Replacements in a minibinder against a CesD/SycD/LcrH family chaperone

The target was a CesD/SycD/LcrH family type III secretion system chaperone from Verrucomicrobia bacterium RIFCSPHIGHO2_12_FULL_41_10.

Target sequence: MTTQTLTQKPASNRLSTQDDKRLLSSKIKKGMPLYRYKGLKESSMEDIYSCAYNLYTSKKYEQALNLFRGMAVYNHIDKRVWMGIGACNQILQQYNKAIAAYFYATLLDADDPLPLFYSVECHLALKNYPQALAALEVIKHILEEKPECKVSRERAEEMRGMIEQGMQENHKK

Starting minibinder sequence: MEKKEEKEEEKMEIFFDLIRLLLSAFEKVLKDYYKGDGPDEFDRILLIFMIIKFYRLFFKFFRRR

Backbone model:
């Protein structure tokens, strides 16, 4: 599974210099308390998102996760942040935490099937077949309303087969 | 008329699937919280926001009736 497809690219409208991004990343890496982020402006939140995204693409998943979690406390309505939390936790094999983050991302934008799509992968990793099936049924409904959405239909069918096989094995025993 | 009833039944099925997923997500967060190497402030905030956002989604589905 490629990790870079789970997180949206940051907005390109940043005004800050490279030094500003480096300063913000350095302060967060030193474990600054989250309450200090409560004073940050929205433009600073975009810079922090860019730093978290860069950490993620550099495969520094624990550091990226810490930044995304800090951003979520300050700006909980940003779906990109929750997708980042989900992706980091999924890669770190913290599937239950990834599922929670992906579900919250779905609640923020119910017309986007992508967070639930990644949650199916997490449910399958935990062998939670009823929940995986429920997520696929919700995805199917969304795609019926918005067929232009970018999810791999081939992967979805593969996962449906895995769910059906897993449920059959459970019924035998 | 019949098509309208089938559409409402599909909406209810999707909503119950969403409820199942919500309860599963809550259970996982709550278990980590009570396993407790210390309560995570983030998990508590997440639970509160999930309830608030799900209530809005519930209202959206049932208000359309």

All structures and effects on binding were predicted by computer, and none was measured.

Mutant 1. L18M and F54R together were predicted to diminish binding. In the starting design, Leu18 on the binder's first helix lay against target Val138, and Phe54 on its second helix against target Leu107. The mutant could not be placed reliably, so its contacts were unknown. A charged arginine beside a leucine was a plausible cost. The starting sequence remained the working design.

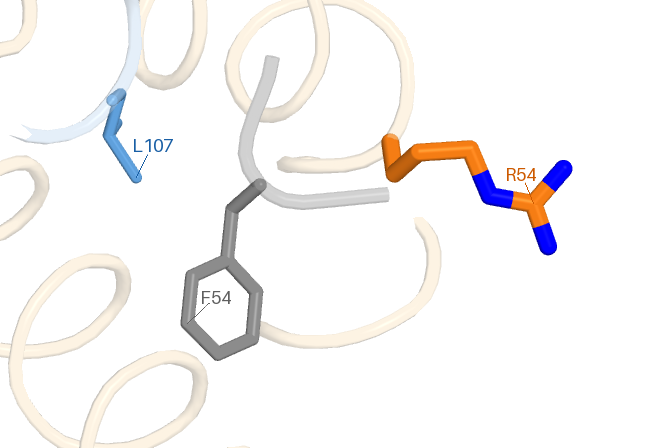
F54R near target Leu107, with the mutant laid onto the earlier design's pose; the old side chain is gray, the new one orange and target residues blue. Only one of the repeated predictions is pictured each time, with dashes for its possible hydrogen bonds; the text follows the consensus of the predictions, so the two can differ.

Mutant 2. With K7Y and A25M, both in the first helix, predicted binding was essentially unchanged. Binder Lys7 had made no lasting contact, and tyrosine only grazed target Glu145. Methionine extended the reach of binder position 25 from target Phe103 to Ile99 and Ala100 as well. These contacts did not explain the lack of benefit, and neither replacement was kept.

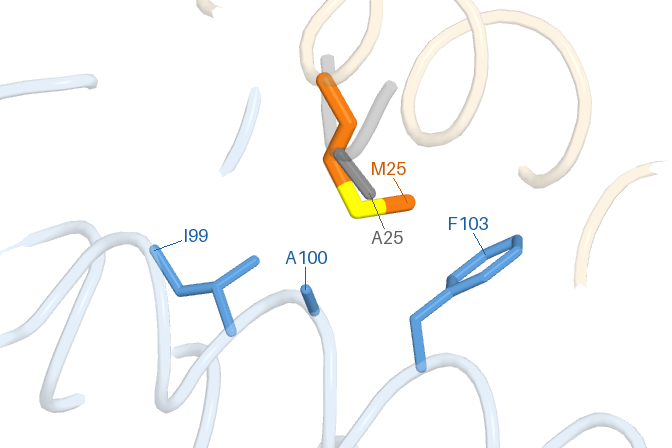
A25M beside target Ile99, Ala100 and Phe103.

Mutant 3. The second-helix replacements L46R and F49M were predicted to diminish binding. Binder Leu46 had rested on target Trp82 and Tyr104, and binder Phe49 on target His76 and Tyr104. No dependable complex emerged. Burying a charge among these rings may have been costly, although methionine could have contributed to the loss. The working design stayed as it was.

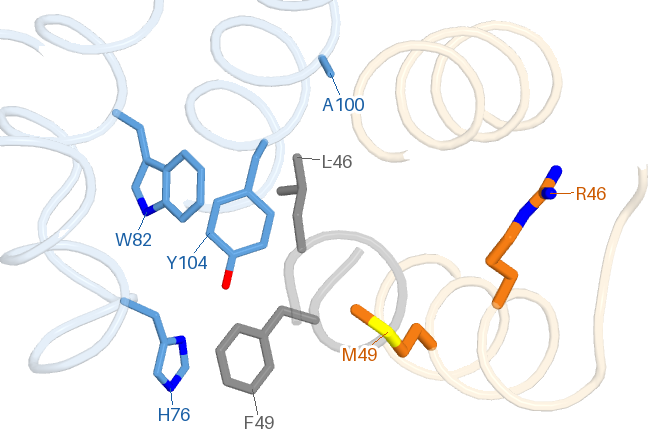
L46R and F49M near target His76, Trp82, Ala100 and Tyr104, with the mutant laid onto the earlier design's pose.

Mutant 4. Combining D17I and R20Y in the first helix was predicted to boost binding. Binder Asp17 had touched target Ala134, whereas isoleucine also covered Val138. Binder Arg20 had only brushed target Pro130 and Ala134, but tyrosine settled against Gln131 and Ala134. Binder Glu10 also gained a hydrogen bond to target His141. Exchanging charged groups for hydrocarbon and aromatic surface probably suited this largely nonpolar patch, though the share of each replacement was unknown. This mutant became the working design.

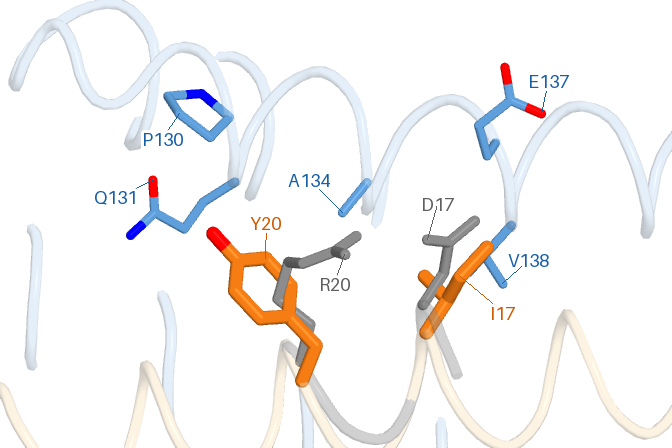
D17I and R20Y beside target Pro130, Gln131, Ala134, Glu137 and Val138.

Mutant 5. D40Y with F42L was predicted to diminish binding sharply. Asp40, in the binder's loop, had formed a salt bridge with target Arg69. Phe42, early in the second helix, had nestled among target Arg69, Ala72, Trp82 and Ile85. The mutant's position on the target was uncertain, but tyrosine lacks the charge for that bridge and leucine would probably fill less of the pocket. Both replacements were dropped.

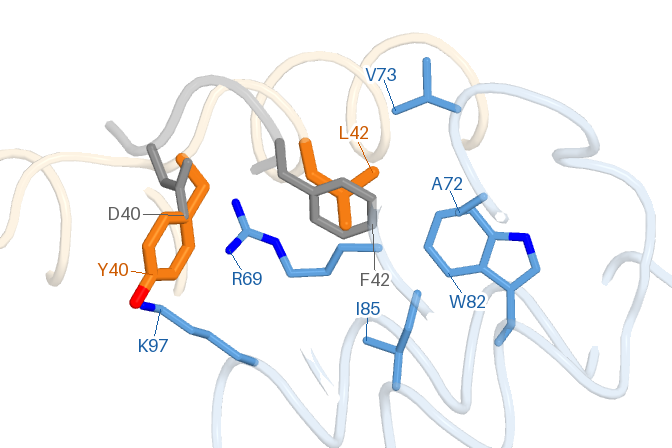
F42L and D40Y near target Arg69, Ala72, Trp82, Ile85 and Lys97.

Mutant 6. E10R and A25L, both in the first helix, gave a predicted boost in binding. Binder Glu10 had hydrogen-bonded to target His141 but sat close to the like-charged Glu144. Arginine stayed against His141 and formed salt bridges with target Glu144 and Glu145, while binder Glu13 took up a hydrogen bond to His141. Binder Ala25 had no persistent contact in the working design, whereas leucine reached target Ile99, Ala100 and Phe103. Matched charges and added nonpolar contact could both have helped. The pair was carried forward.

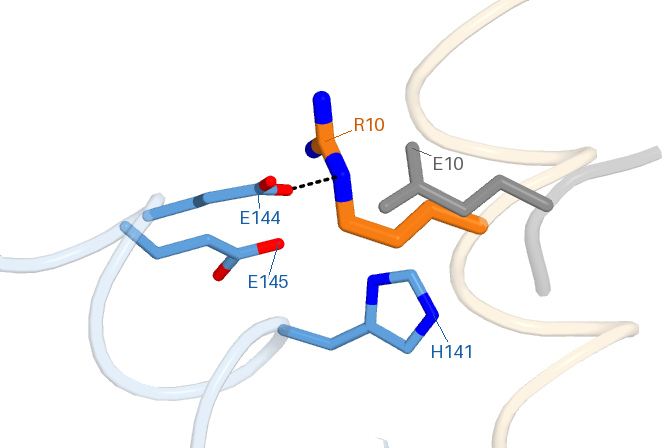
E10R beside target His141, Glu144 and Glu145.

Mutant 7. For R10K with F49P, the prediction was greatly diminished binding. Lysine at binder position 10 still touched target His141 but lost the bridges to Glu144 and Glu145, so a positive charge alone did not preserve them. Binder Phe49 had by then been contacting target His76, Trp82 and Tyr104, while proline merely skimmed His76 and Tyr104. Proline also lacks the backbone hydrogen that a helix needs and may have distorted the second helix. The working design was retained.

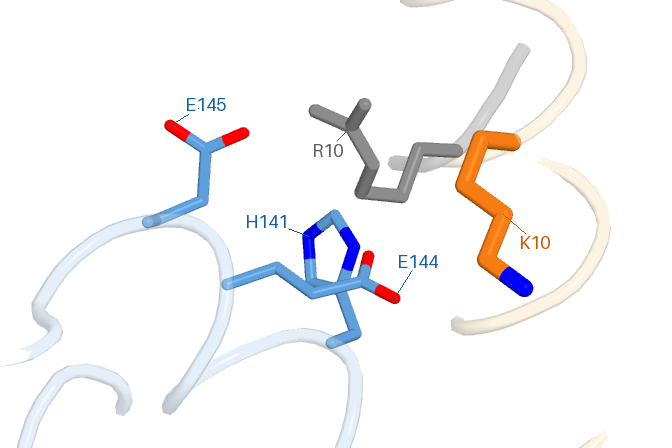
R10K beside target His141, Glu144 and Glu145.

Mutant 8. E13W and L18G in the first helix were predicted to diminish binding substantially. Tryptophan gave up the hydrogen bond from binder Glu13 to target His141 and found no stable partner. Binder Leu18 had leaned on target Phe103, which glycine hardly reached. Glycine removes nonpolar bulk and tends to loosen helices, so it may have added a structural cost. Neither replacement was adopted.

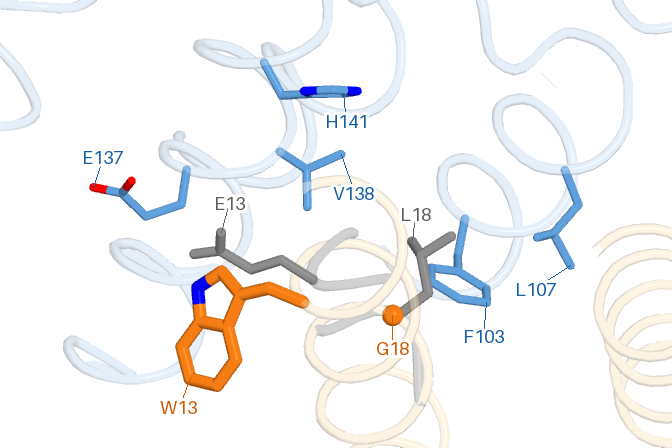
L18G and E13W near target Phe103, Leu107, Glu137, Val138 and His141.

Mutant 9. L22I and L46I, one in each helix, diminished predicted binding. Binder position 22 kept its contact with target Phe103. Binder Leu46 had spanned target Trp82, Ala100 and Tyr104, but isoleucine held only Trp82. Isoleucine branches closer to the backbone, so this site may depend on shape as well as hydrophobicity. Polar contacts also shifted, including loss of the bridge from binder Asp40 to target Lys97. The mutant was set aside.

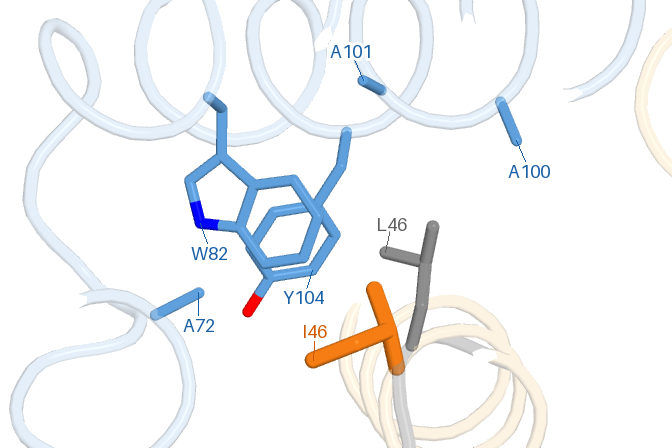
L46I beside target Trp82, Ala100 and Tyr104.

Mutant 10. When F49Y was paired with M50R in the second helix, predicted binding diminished markedly. Binder Phe49 had lain against target His76, Trp82 and Tyr104, and binder Met50 against target Ala100, Phe103 and Tyr104. The mutant yielded no trustworthy arrangement. An added hydroxyl or a full charge might have been hard to accommodate in this aromatic center, but their effects could not be separated. The working design stood.

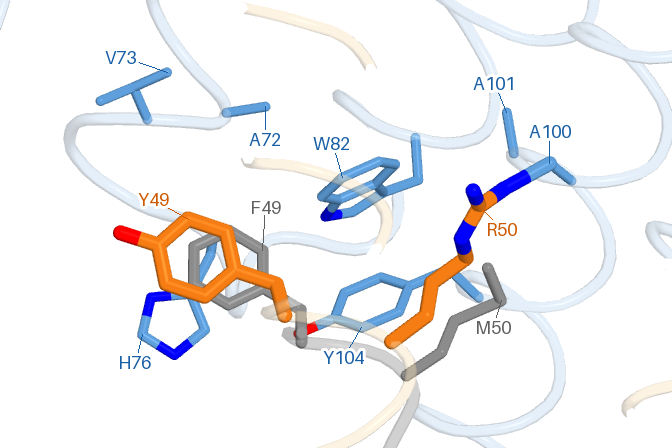
F49Y and M50R near target His76, Trp82, Ala100 and Tyr104.

Mutant 11. K28N and F49H were predicted to diminish binding. Lys28, late in the binder's first helix, had touched target Asn96, and asparagine added a hydrogen bond to it. Histidine at binder position 49 stayed against target His76 and Tyr104 but lost Trp82. The smaller, more polar ring probably fitted less well, and polar contacts rearranged elsewhere too. Neither change was kept.

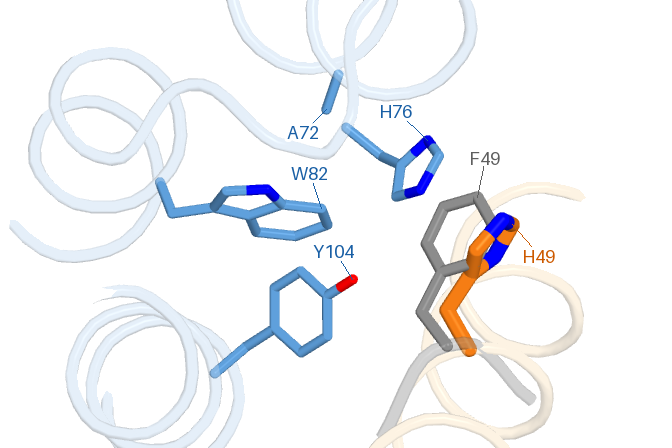
F49H near target Ala72, His76, Trp82 and Tyr104.

Mutant 12. E13D with L18M left predicted binding about level. The shorter aspartate at binder position 13 lost the hydrogen bond to target His141 and scarcely reached it. Methionine at binder position 18 kept target Phe103 and added Val138. The changes were either both mild or offset each other, and this tolerance of methionine pointed toward F54R as the likelier cost in mutant 1. The working design was unchanged.

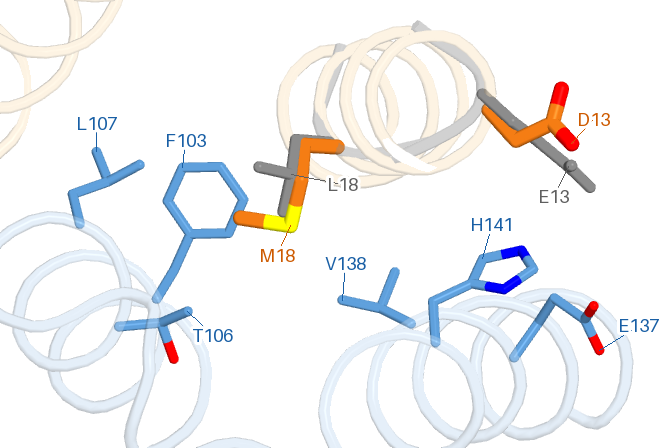
L18M and E13D near target Phe103, Val138 and His141.

Mutant 13. M50H and L57I, both in the second helix, made no appreciable difference to predicted binding. Histidine at binder position 50 kept methionine's contacts with target Ala100, Phe103 and Tyr104 and added hydrogen bonds to the backbone of Ala100 and Tyr104. Isoleucine at binder position 57 touched target Leu107, as leucine had. A polar ring thus seemed acceptable at position 50 when it found partners, though first-helix contacts with target Glu137, His141 and Glu145 were lost. The pair was not carried forward.

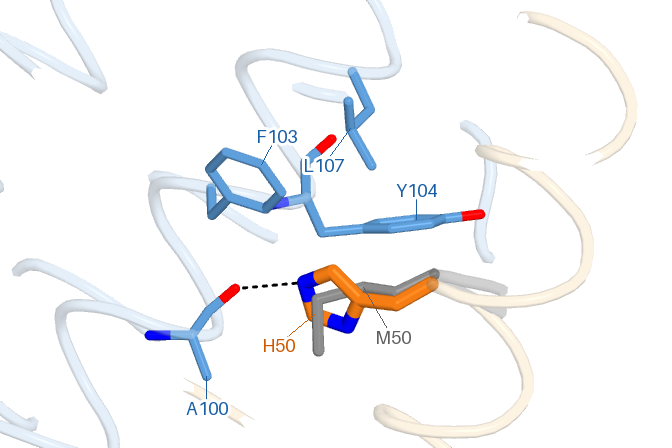
M50H beside target Ala100, Phe103, Tyr104 and Leu107.

Mutant 14. Introducing I17L and F49V was predicted to diminish binding. Leucine at binder position 17 preserved isoleucine's contacts with target Ala134, Glu137 and Val138. Valine at binder position 49 retained only target Tyr104, losing His76 and Trp82, and binder Lys53 came away from target Tyr104 and Leu108. Valine was probably too short to span the site. Both replacements were discarded.

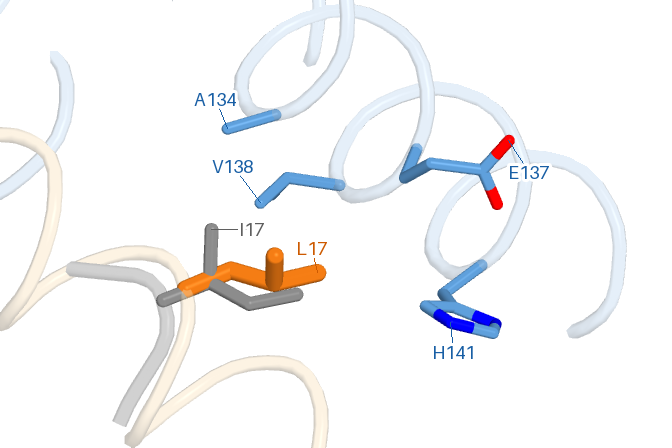
I17L beside target Ala134, Glu137, Val138 and His141.

Mutant 15. With E13D and F42V, predicted binding diminished. Aspartate at binder position 13 again lost the hydrogen bond to target His141. Valine at binder position 42 touched only target Arg69, giving up Ala72, Trp82 and Ile85, and binder Leu46 lost target Ala100 and Tyr104. Since E13D had been tolerated in mutant 12, the underfilled pocket was the likelier cause. The working design remained in place.

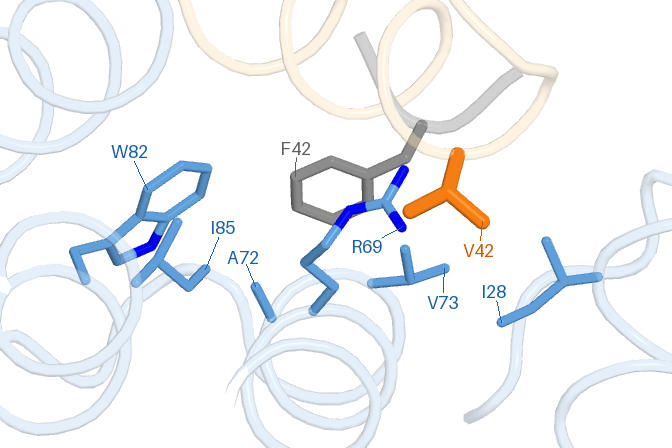
F42V near target Arg69, Ala72, Trp82 and Ile85.

Mutant 16. L22I together with D40P was predicted to diminish binding severely. Isoleucine at binder position 22 still met target Phe103. Binder Asp40 had bridged target Arg69 and Lys97, whereas proline made no sustained contact, and the bridge from binder Asp43 to Lys97 also disappeared. Lost charge pairing and a stiffer loop were plausible causes, although L22I had not been tested alone. The mutant was not retained.

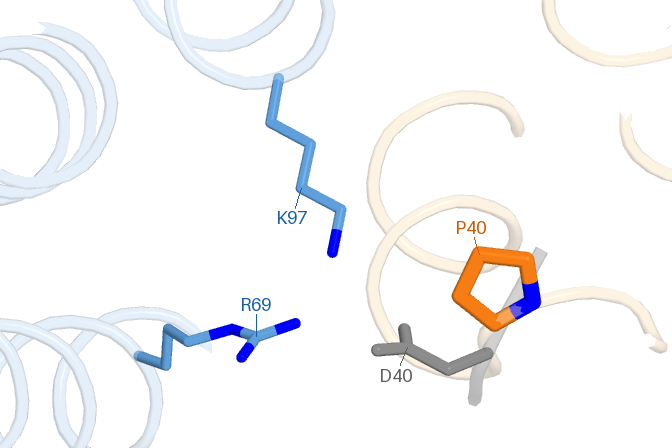
D40P near target Arg69 and Lys97.

Mutant 17. G38K and F49L were predicted to boost binding. Neither glycine nor lysine at position 38, in the binder's loop, engaged the target consistently. Leucine at binder position 49 kept phenylalanine's contacts with target His76, Trp82 and Tyr104, showing that a ring was not needed to reach them. The contacts did not explain the gain, which could have come from either replacement. This mutant became the working design.

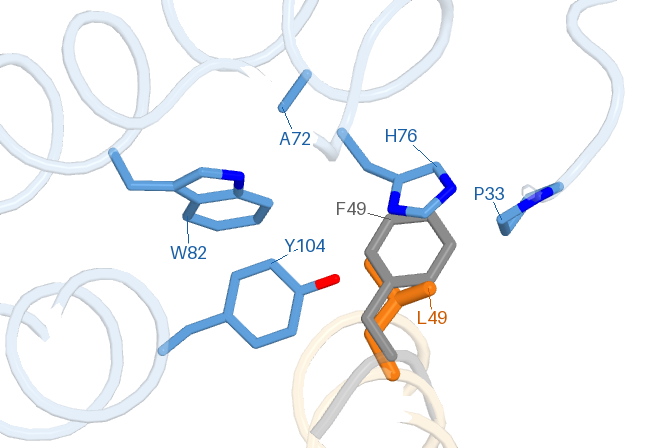
F49L beside target Ala72, His76, Trp82 and Tyr104.

The best design overall was mutant 17, which carried E10R, D17I, R20Y, A25L, G38K and F49L. It had a confidently modelled interface and was predicted to bind far better than the starting design.

Final sequence: MEKKEEKEERKMEIFFILIYLLLSLFEKVLKDYYKGDKPDEFDRILLILMIIKFYRLFFKFFRRR

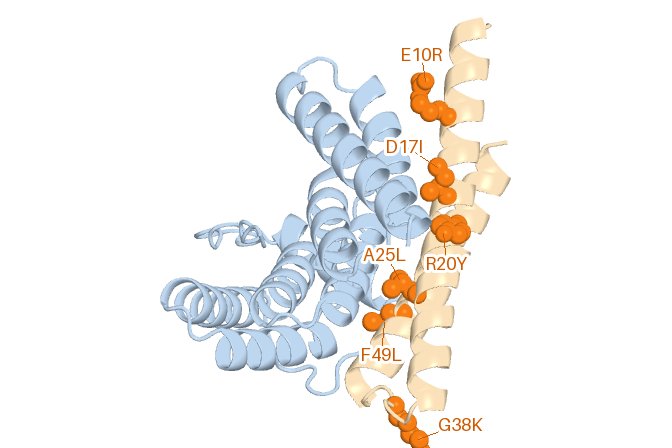
The final complex, with the target pale blue, the binder pale orange and side chains that differ from the start shown as orange spheres.

The predictions favored a broad nonpolar face with matched charges at its edges, although every comparison involved paired replacements. On the binder's first helix, this meant Ile17 and Tyr20 over the patch around target Ala134, with Leu18, Leu21, Leu22 and Leu25 gathered around target Phe103. On the second helix, they favored a large ring at position 42 against target Trp82 and Ile85, leucine at 46, and leucine at 49 spanning target His76, Trp82 and Tyr104. Binder position 50 accepted methionine or a hydrogen-bonding histidine, while binder Lys53, Phe54 and Leu57 covered target Leu107. At the edges, the preferred arrangement set binder Arg10 against target Glu144 and Glu145, and binder Asp40 and Asp43 against target Arg69 and Lys97.

The predictions argued against removing the charge at binder position 40, shrinking Phe42, placing arginine at 46, 50 or 54, and putting glycine or proline in the contacting helices. At binder position 49, hydrophobicity alone did not appear sufficient: mutants carrying methionine, proline, tyrosine, histidine or valine all lost ground, and leucine was the only replacement there to appear in an improved design.